# Side-chain changes in a minibinder against a cupin domain

The target is a cupin type-2 domain-containing protein from Bacillota.

Target sequence: METFQLADKMVFSDKSLTKKIIYSDNSILVFVLNFKPGQVLPPHTHPGMVTIVQILQGTAIFTVDGKDTQLTSGQGLICQEKEMLSLQNSGDEDLSLYVTLSPGPENKIFAEEI

Starting binder sequence: SAEEKAERMFNLIIEFLPPGSMSEEAKEELRRDALELAGSDDPDEAKRKVLERINREAPDGLYYLAAIKILNDVLD

This is the structural model for those sequences.
């Protein structure tokens, strides 16, 4: 049994977004992704995976296959493998996301912290 | 040297991409962008160019994040 504290995973950098790992194995990859205002993820997919995103703090506009949705703390989304996802932190507050990908990736570089 | 950093960034990025995901022309453009980044007075703009090229050629979220890690590690 392992425990974790979300506050330890909410780390921000002017250099780039950060990625802090919660858990990784062949079945699942879980991490926290942190954005200062103005930091973004461009349009992308996660081929072969289902993505679940929950907002831990802040507000983001997500675009999924061209449809915009604004989500804030306590809300989340589910993105299927072929859906094109992007997000922006358009506000003036920090944004933290709890991200789950399943199955887990084979290449271990994808489970390294940023 | 800038050339050594650029080659290291390029080789590390190519290593995680699927075989055949980039044309030889796209690889050469990535090599040029990596060299520009390694010698740049404006590393934030140069990083953005490299990341945009990778995402244009292979729009996979895990590849984009891995590229950020590589650029941060090589550029300190």
């Amino acid at each position: 049994m392992e425990t974790f504290q979300l506050a330890d995973k909410m780390v921000f950098s002017d250099k780039s977004l950060t990625k802090k790992i919660i858990y990784s194995d062949n079945s699942i990859l879980v991490f926290v992704l942190n954005f200062k205002p103005g930091q973004v993820l461009p349009p992308h997919t996660h081929p072969g995976m289902v993505t679940i995103v929950q907002i831990l703090q802040g507000t983001a506009i997500f675009t999924v296959d061209g449809k915009d949705t604004q989500l804030t703390s306590g809300q989340g989304l589910i993105c299927q493998e072929k859906e094109m996802l992007s997000l922006q932190n358009s506000g003036d507050e920090d944004l933290s996301l709890y991200v789950t990908l399943s199955p887990g990736p084979e290449n271990k570089i994808f489970a390294e912290e940023i | 040297s800038a050339e050594e950093k650029a080659e290291r960034m390029f080789n590390l990025i190519i290593e995680f991409l699927p075989p055949g995901s980039m044309s030889e022309e796209a690889k050469e453009e990535l090599r040029r962008d990596a060299l520009e980044l390694a010698g740049s007075d404006d590393p934030d703009e140069a990083k953005r160019k490299v990341l945009e090229r990778i995402n244009r050629e292979a729009p996979d979220g895990l590849y984009y994040l891995a590229a950020i890690k590589i650029l941060n590690d090589v550029l300190d």

All structures and effects on binding are computational predictions, not measurements.

## F16I

F16, in binder helix 1, rests against target I109 and F110. Changing it to isoleucine leaves predicted affinity about the same, and the starting sequence remains the working design. I16 reaches only target I109, which suggests that a smaller hydrophobic side chain is sufficient here.

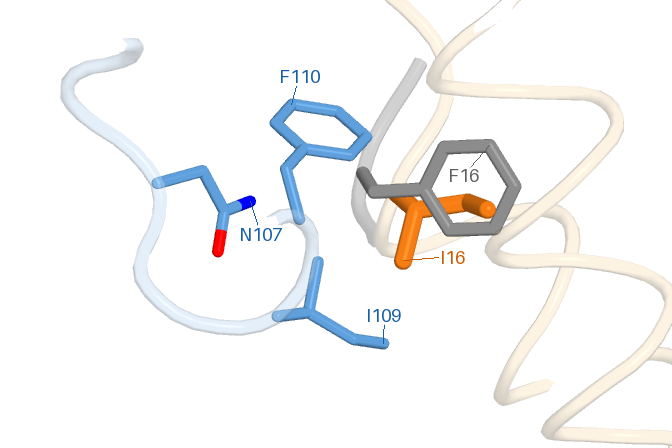
F16I with target N107, I109 and F110, showing the old side chain in gray, the new one in orange and target residues in blue. Each close-up shows one of several predicted models, with close polar atoms joined by dashes; the discussion ignores those that don't recur across predictions.

## D60E

Binder loop residue D60 lies against target P47. The calculation is indifferent to glutamate, so aspartate stays. E60 keeps both the charge and the proline contact, and its extra methylene apparently adds nothing useful.

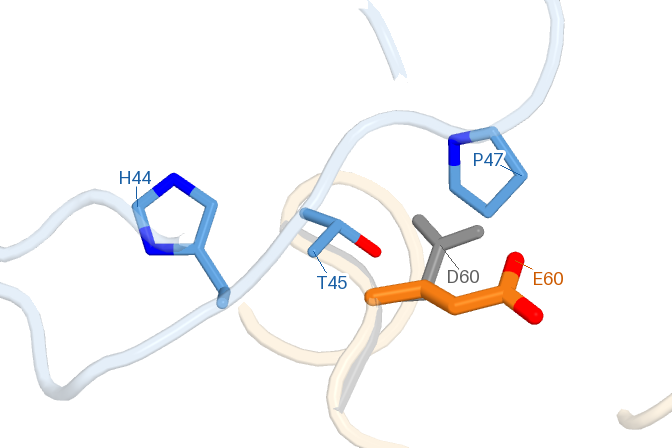
D60E beside target H44, T45 and P47.

## Y64W

Y64, in binder helix 4, contacts target L41 and P42. Tryptophan is expected to reduce affinity and is not adopted. W64 keeps these partners and also reaches target L17, so the contacts alone do not explain the loss. The larger ring may fit this surface less comfortably.

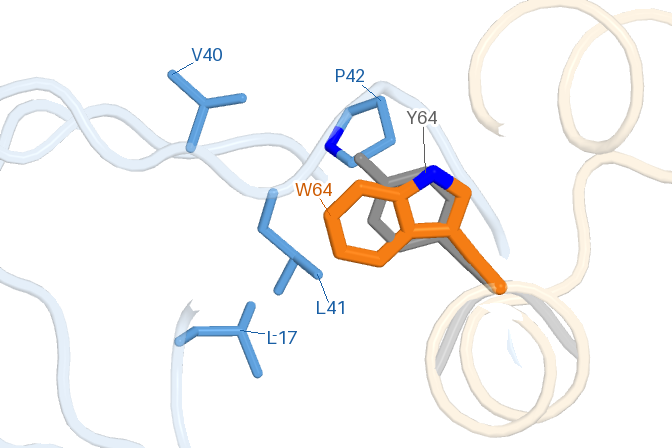
Y64W with target L17, V40, L41 and P42.

## I14E+L37I+N55Q+L62F

Binder I14 and L37, in helices 1 and 2, have no persistent target contact. N55, in helix 3, touches target P42 and hydrogen-bonds to the P43 backbone, while binder L62, in helix 4, sits among target M49, L101, P105 and F110. The modelled interaction gets weaker, and the candidate is set aside.

Q55 shifts its contact and hydrogen bond to target V40, and F62 retains only target F110. Binder L65 also loses target F31 and L33, and binder A66 loses target I109. Helix 4 may be seated less well, though no single change can be blamed.

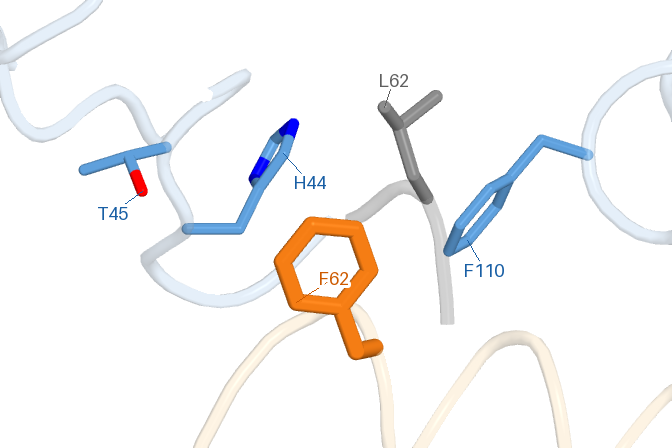
L62F near target H44, T45 and F110, with the old binder superimposed on the new pose.

## D60E+L62Y+Y64E+I68V

This candidate alters binder D60, beside target P47, and binder L62, at the hydrophobic patch around target M49. It also replaces Y64, on target L41 and P42, and binder I68, on target L17 and I114. The calculation strongly disfavors the combination, which is dropped.

The binder can no longer be placed reliably, so its new contacts are unknown. D60E is neutral alone, which points toward the helix 4 changes. Putting a carboxylate against a nonpolar surface at position 64 is one plausible cost.

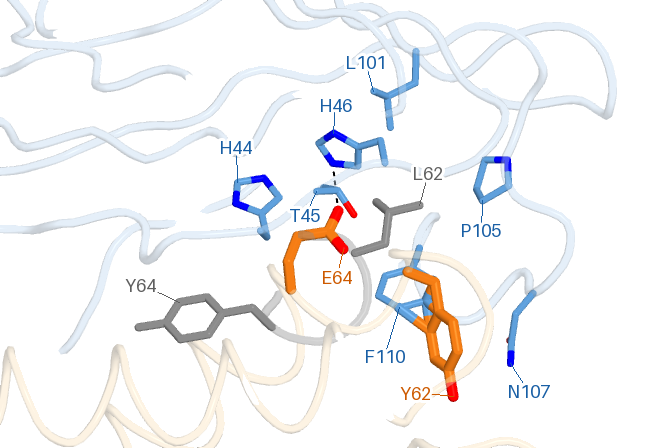
L62Y+Y64E with target residues including H44, H46, L101 and F110.

## E52D

E52, in binder helix 3, makes no consistent contact with the target. Shortening it to aspartate is expected to enhance affinity, and the change enters the working design. D52 has no stable target partner either, so the contacts leave the gain unexplained.

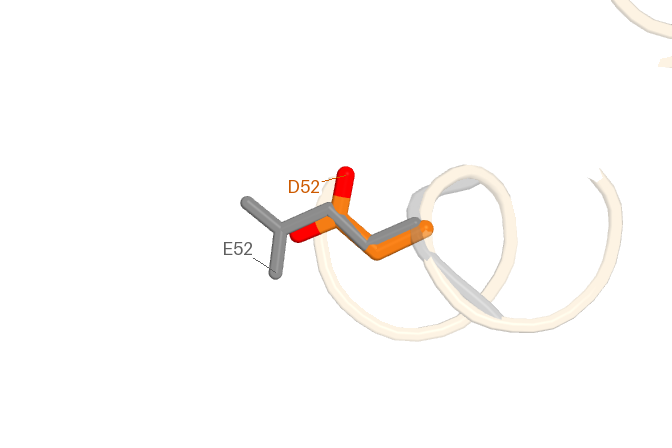
E52D, with no target residue near enough to be drawn.

## D60N

Here binder D60, next to target P47, trades its carboxylate for an amide. The modelled interaction gets stronger, and D60N is carried forward with E52D. N60 only grazes target H44, T45, H46 and P47. Since glutamate makes no difference at this position, the benefit may come from removing negative charge beside the target loop.

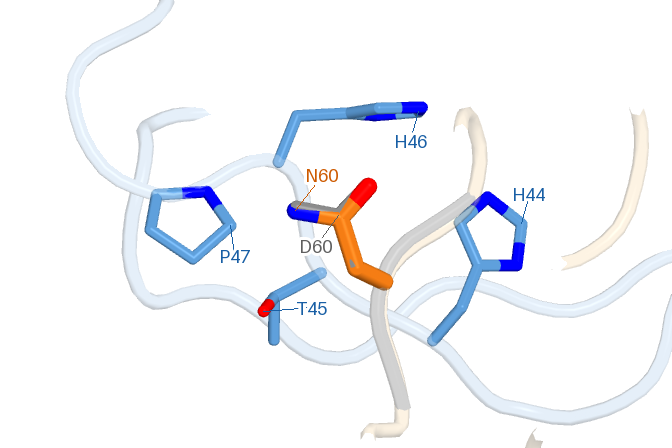
D60N alongside target H44, T45, H46 and P47.

## N55I+G61P+L65I+A66V

Binder N55 hydrogen-bonds to the backbone of target P43, and binder G61, at the start of helix 4, pairs its backbone with that of target T45. Further along the helix, L65 contacts target L17, F31, L33 and I114, while binder A66 meets target F110. Predicted affinity falls sharply, and the working design is unchanged.

No dependable bound arrangement emerges. Proline lacks a backbone NH and could disturb the pairing with target T45, while β-branched isoleucine and valine suit helices less well than the residues they replace. These possibilities cannot be separated.

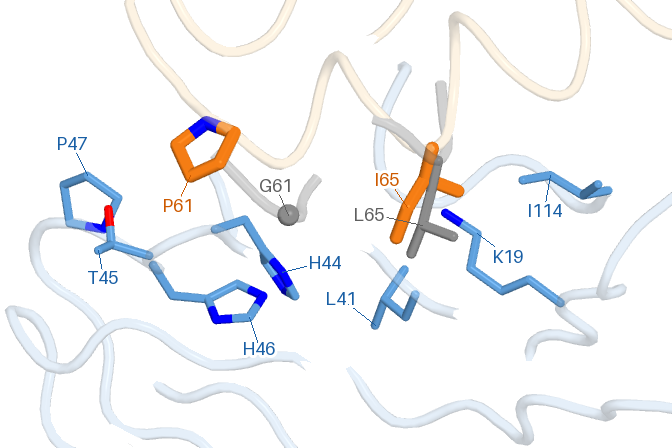
G61P+L65I with target residues including K19, L41, T45 and I114.

## F16V+P59F+N60S+L62K

Binder F16 touches target I109 and F110. In the binder loop, P59 forms a backbone hydrogen bond with target T45 and N60 skims the same target segment, while binder L62 occupies the patch around target M49. This candidate is heavily disfavored by the calculation and is discarded.

V16 and F59 preserve the earlier contacts, and S60 remains marginal. K62 keeps only target F110, and binder L65 loses target F31. A charge beside a hydrophobic surface could be costly, but the lysine is not tested alone.

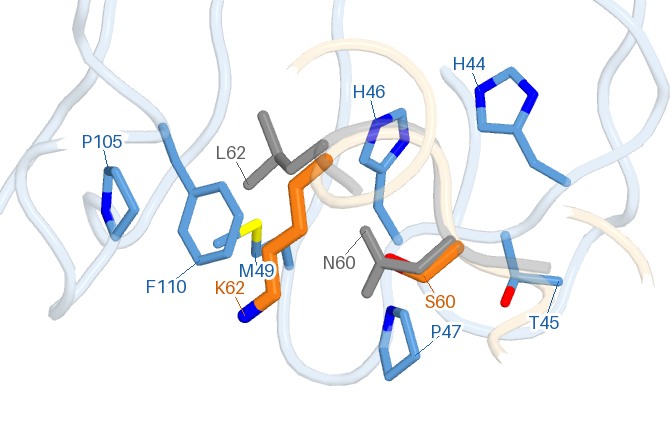
N60S+L62K with target residues including T45, P47, M49 and F110.

## S1G+N55I+L62N+L71V

Binder S1, at the N terminus, and L71, in helix 4, lack regular target contacts. N55 bonds to the backbone of target P43, and binder L62 contacts target M49, L101, P105 and F110. The calculation favors this candidate, and all four changes join the working design.

I55 exchanges the hydrogen bond for nonpolar contact with target P42, while N62 touches only target F110. The broader contacts of leucine are therefore dispensable in this combination. Isoleucine may suit the proline surface, and a compact, neutral residue 62 may be easier to accommodate than a ring or a charge, but the gain belongs to the set.

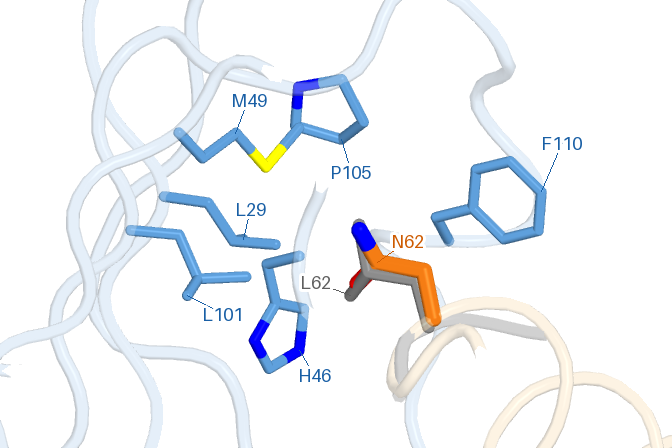
L62N with target L29, H46, M49, L101, P105 and F110.

## I55M+N62F+Y63M+L65D

Binder I55 lies on target P42, binder N62 and Y63 both meet target F110, and binder L65 sits among target L17, F31, L33 and I114. The modelled interaction becomes much weaker, so none of these changes is kept.

The prediction gives no trustworthy placement of the binder. L65D is a likely contributor, because burying a carboxylate among hydrophobic side chains costs it its hydration, although the other changes may also matter.

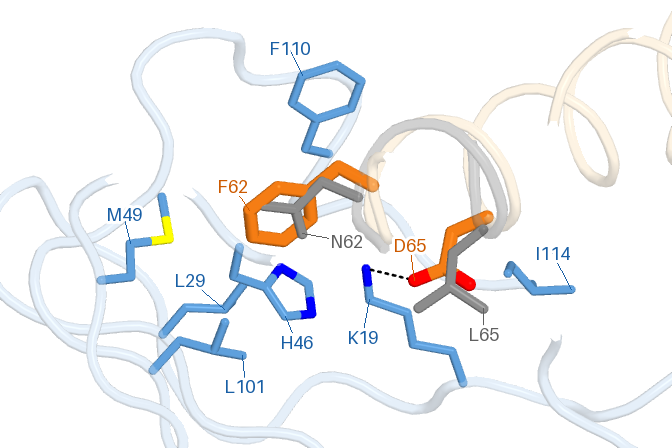
N62F+L65D with target residues including K19, M49, F110 and I114.

## Y64Q

The ring of binder Y64 covers target L41 and P42. Glutamine is expected to reduce affinity greatly, and tyrosine is retained. This change alone leaves the binding mode uncertain, suggesting that a flexible polar side chain cannot replace the broad aromatic face.

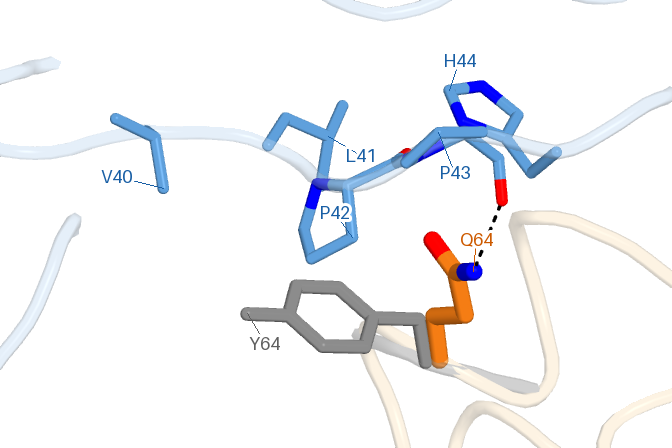
Y64Q beside target V40, L41, P42, P43 and H44.

## D76A

The binder's C-terminal D76 forms a salt bridge with target K15. With alanine, the modelled interaction is essentially unchanged, and D76 stays. A76 has no lasting target contact, and binder N72 also loses touch with target K15. These interactions seem to contribute little, perhaps because water competes well for them at the end of a chain.

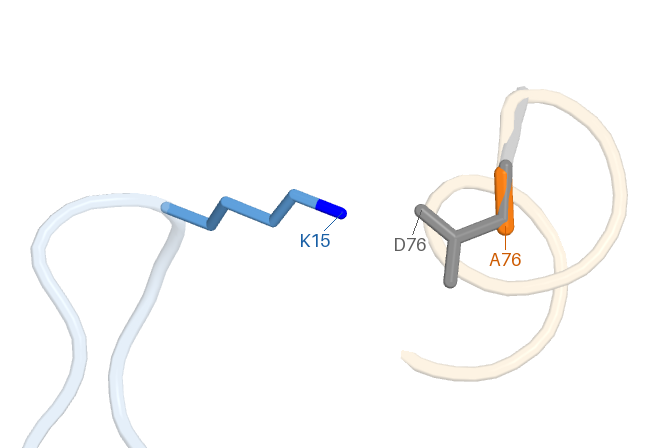
D76A with target K15.

## F16K

This candidate puts lysine in place of binder F16, which contacts target I109 and F110. Predicted affinity drops, and the change is rejected. K16 retains only target I109. Isoleucine gives up the same F110 contact without penalty, so the likelier cause is the charge introduced at a nonpolar site.

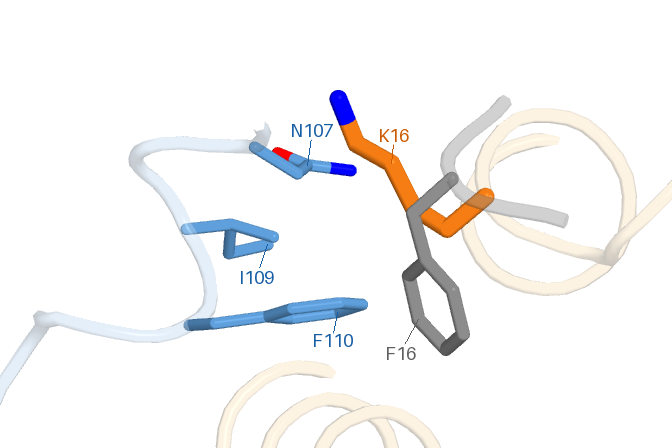
F16K near target N107, I109 and F110.

## I55F

I55, in binder helix 3, leans on target P42. Phenylalanine is strongly disfavored by the calculation, so isoleucine remains. F55 spreads across target P42, P43 and H44, while binder N72 loses target K15. That loss also accompanies the neutral D76A change and is an unlikely explanation. The ring may instead crowd the target loop.

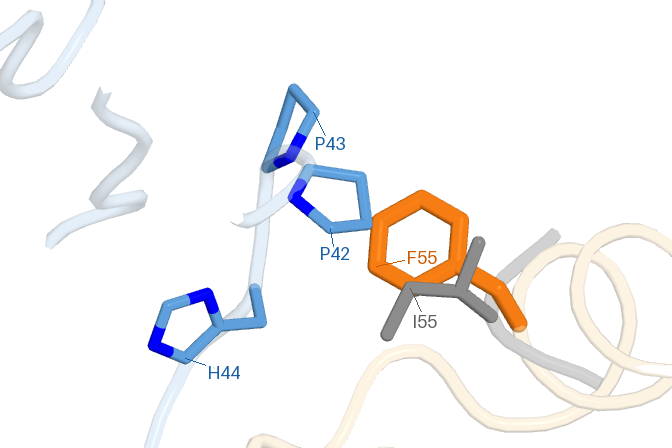
I55F with target P42, P43 and H44.

## Y64F

This change removes the hydroxyl from binder Y64, which rests on target L41 and P42. Expected affinity holds steady, and the working design keeps tyrosine. F64 makes the same contacts. Together with the tryptophan and glutamine results, this suggests that the six-membered ring matters and the hydroxyl does not.

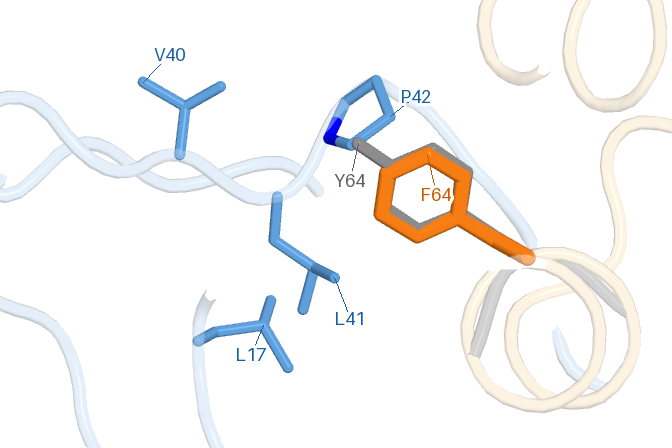
Y64F with target L17, V40, L41 and P42.

## A66Y

The methyl group of A66, in binder helix 4, sits against target I109 and F110. Tyrosine makes the modelled interaction far weaker and is not retained.

Y66 contacts target I109 and E112, and other binder residues lose partners. F16 separates from target F110, I70 leaves target I109, and K69 loses its salt bridge with target E112. The large ring probably wedges apart surfaces that alanine allows to close.

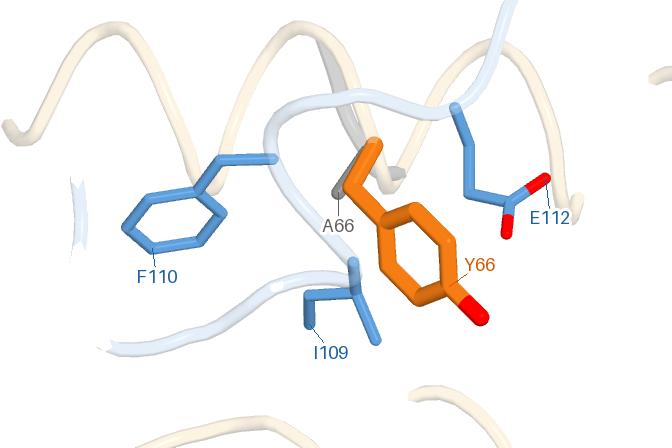
A66Y with target I109, F110 and E112.

## F16Q+I55M+N72S+D76L

Binder F16 contacts target I109 and F110, and binder I55 contacts target P42. Near the binder's C terminus, N72 touches target K15 and hydrogen-bonds to target S16, while D76 pairs with the same lysine. A large reduction in affinity is predicted, and the candidate is not taken forward.

Q16 keeps target I109 and gains a hydrogen bond to target N107 but loses F110. Binder M55 reaches target P42 and H44, while binder S72 and L76 make no sustained contact. A polar residue 16 and a loosened C-terminal end may both contribute, though their shares are unresolved.

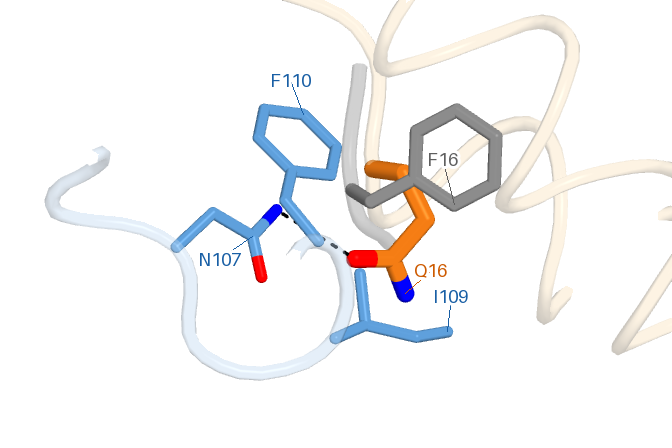
F16Q with target N107, I109 and F110.

## S1G+E52D+N55I+D60N+L62N+L71V

The working design with these six changes is the best overall. Its interface is modelled with confidence, and its predicted interaction is much stronger than that of the starting binder.

Final binder sequence: GAEEKAERMFNLIIEFLPPGSMSEEAKEELRRDALELAGSDDPDEAKRKVLDRIIREAPNGNYYLAAIKIVNDVLD

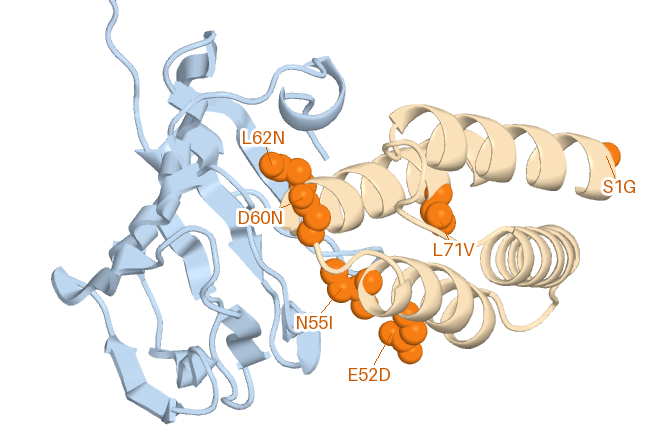
The final complex, with the target in pale blue, the binder in pale orange and side chains that differ from the start as orange spheres.

## What the target wants from a binder

The predictions favor a largely hydrophobic face on binder helix 4. Position 64 needs tyrosine or phenylalanine against target L41 and P42, and position 66 suits a small residue such as alanine against target I109 and F110. Binder L65 spans target L17, F31, L33 and I114, supported by binder I68, although both are varied only in combinations. Binder Y63 and I70 extend this face, and K69 pairs with target E112.

Around that helix, the favored design has a hydrophobic residue 16, isoleucine at 55, and backbone hydrogen bonds from P59 and G61 to target T45. Asparagine is preferred to an acid at 60 and is accommodated at 62, though I55 and N62 gain favor only as part of a group. Aspartate at 52 helps for no evident reason, and the salt bridge from binder D76 appears optional.

The calculations argue against lysine at 16, tryptophan or glutamine at 64, and aromatic bulk at 55 or 66. With less certainty, they also discourage proline at 61, a ring or positive charge at 62, and acids at 64 or 65. Larger side chains that reach more of this target do not necessarily improve predicted affinity, and matching the size and polarity of each site appears to matter more.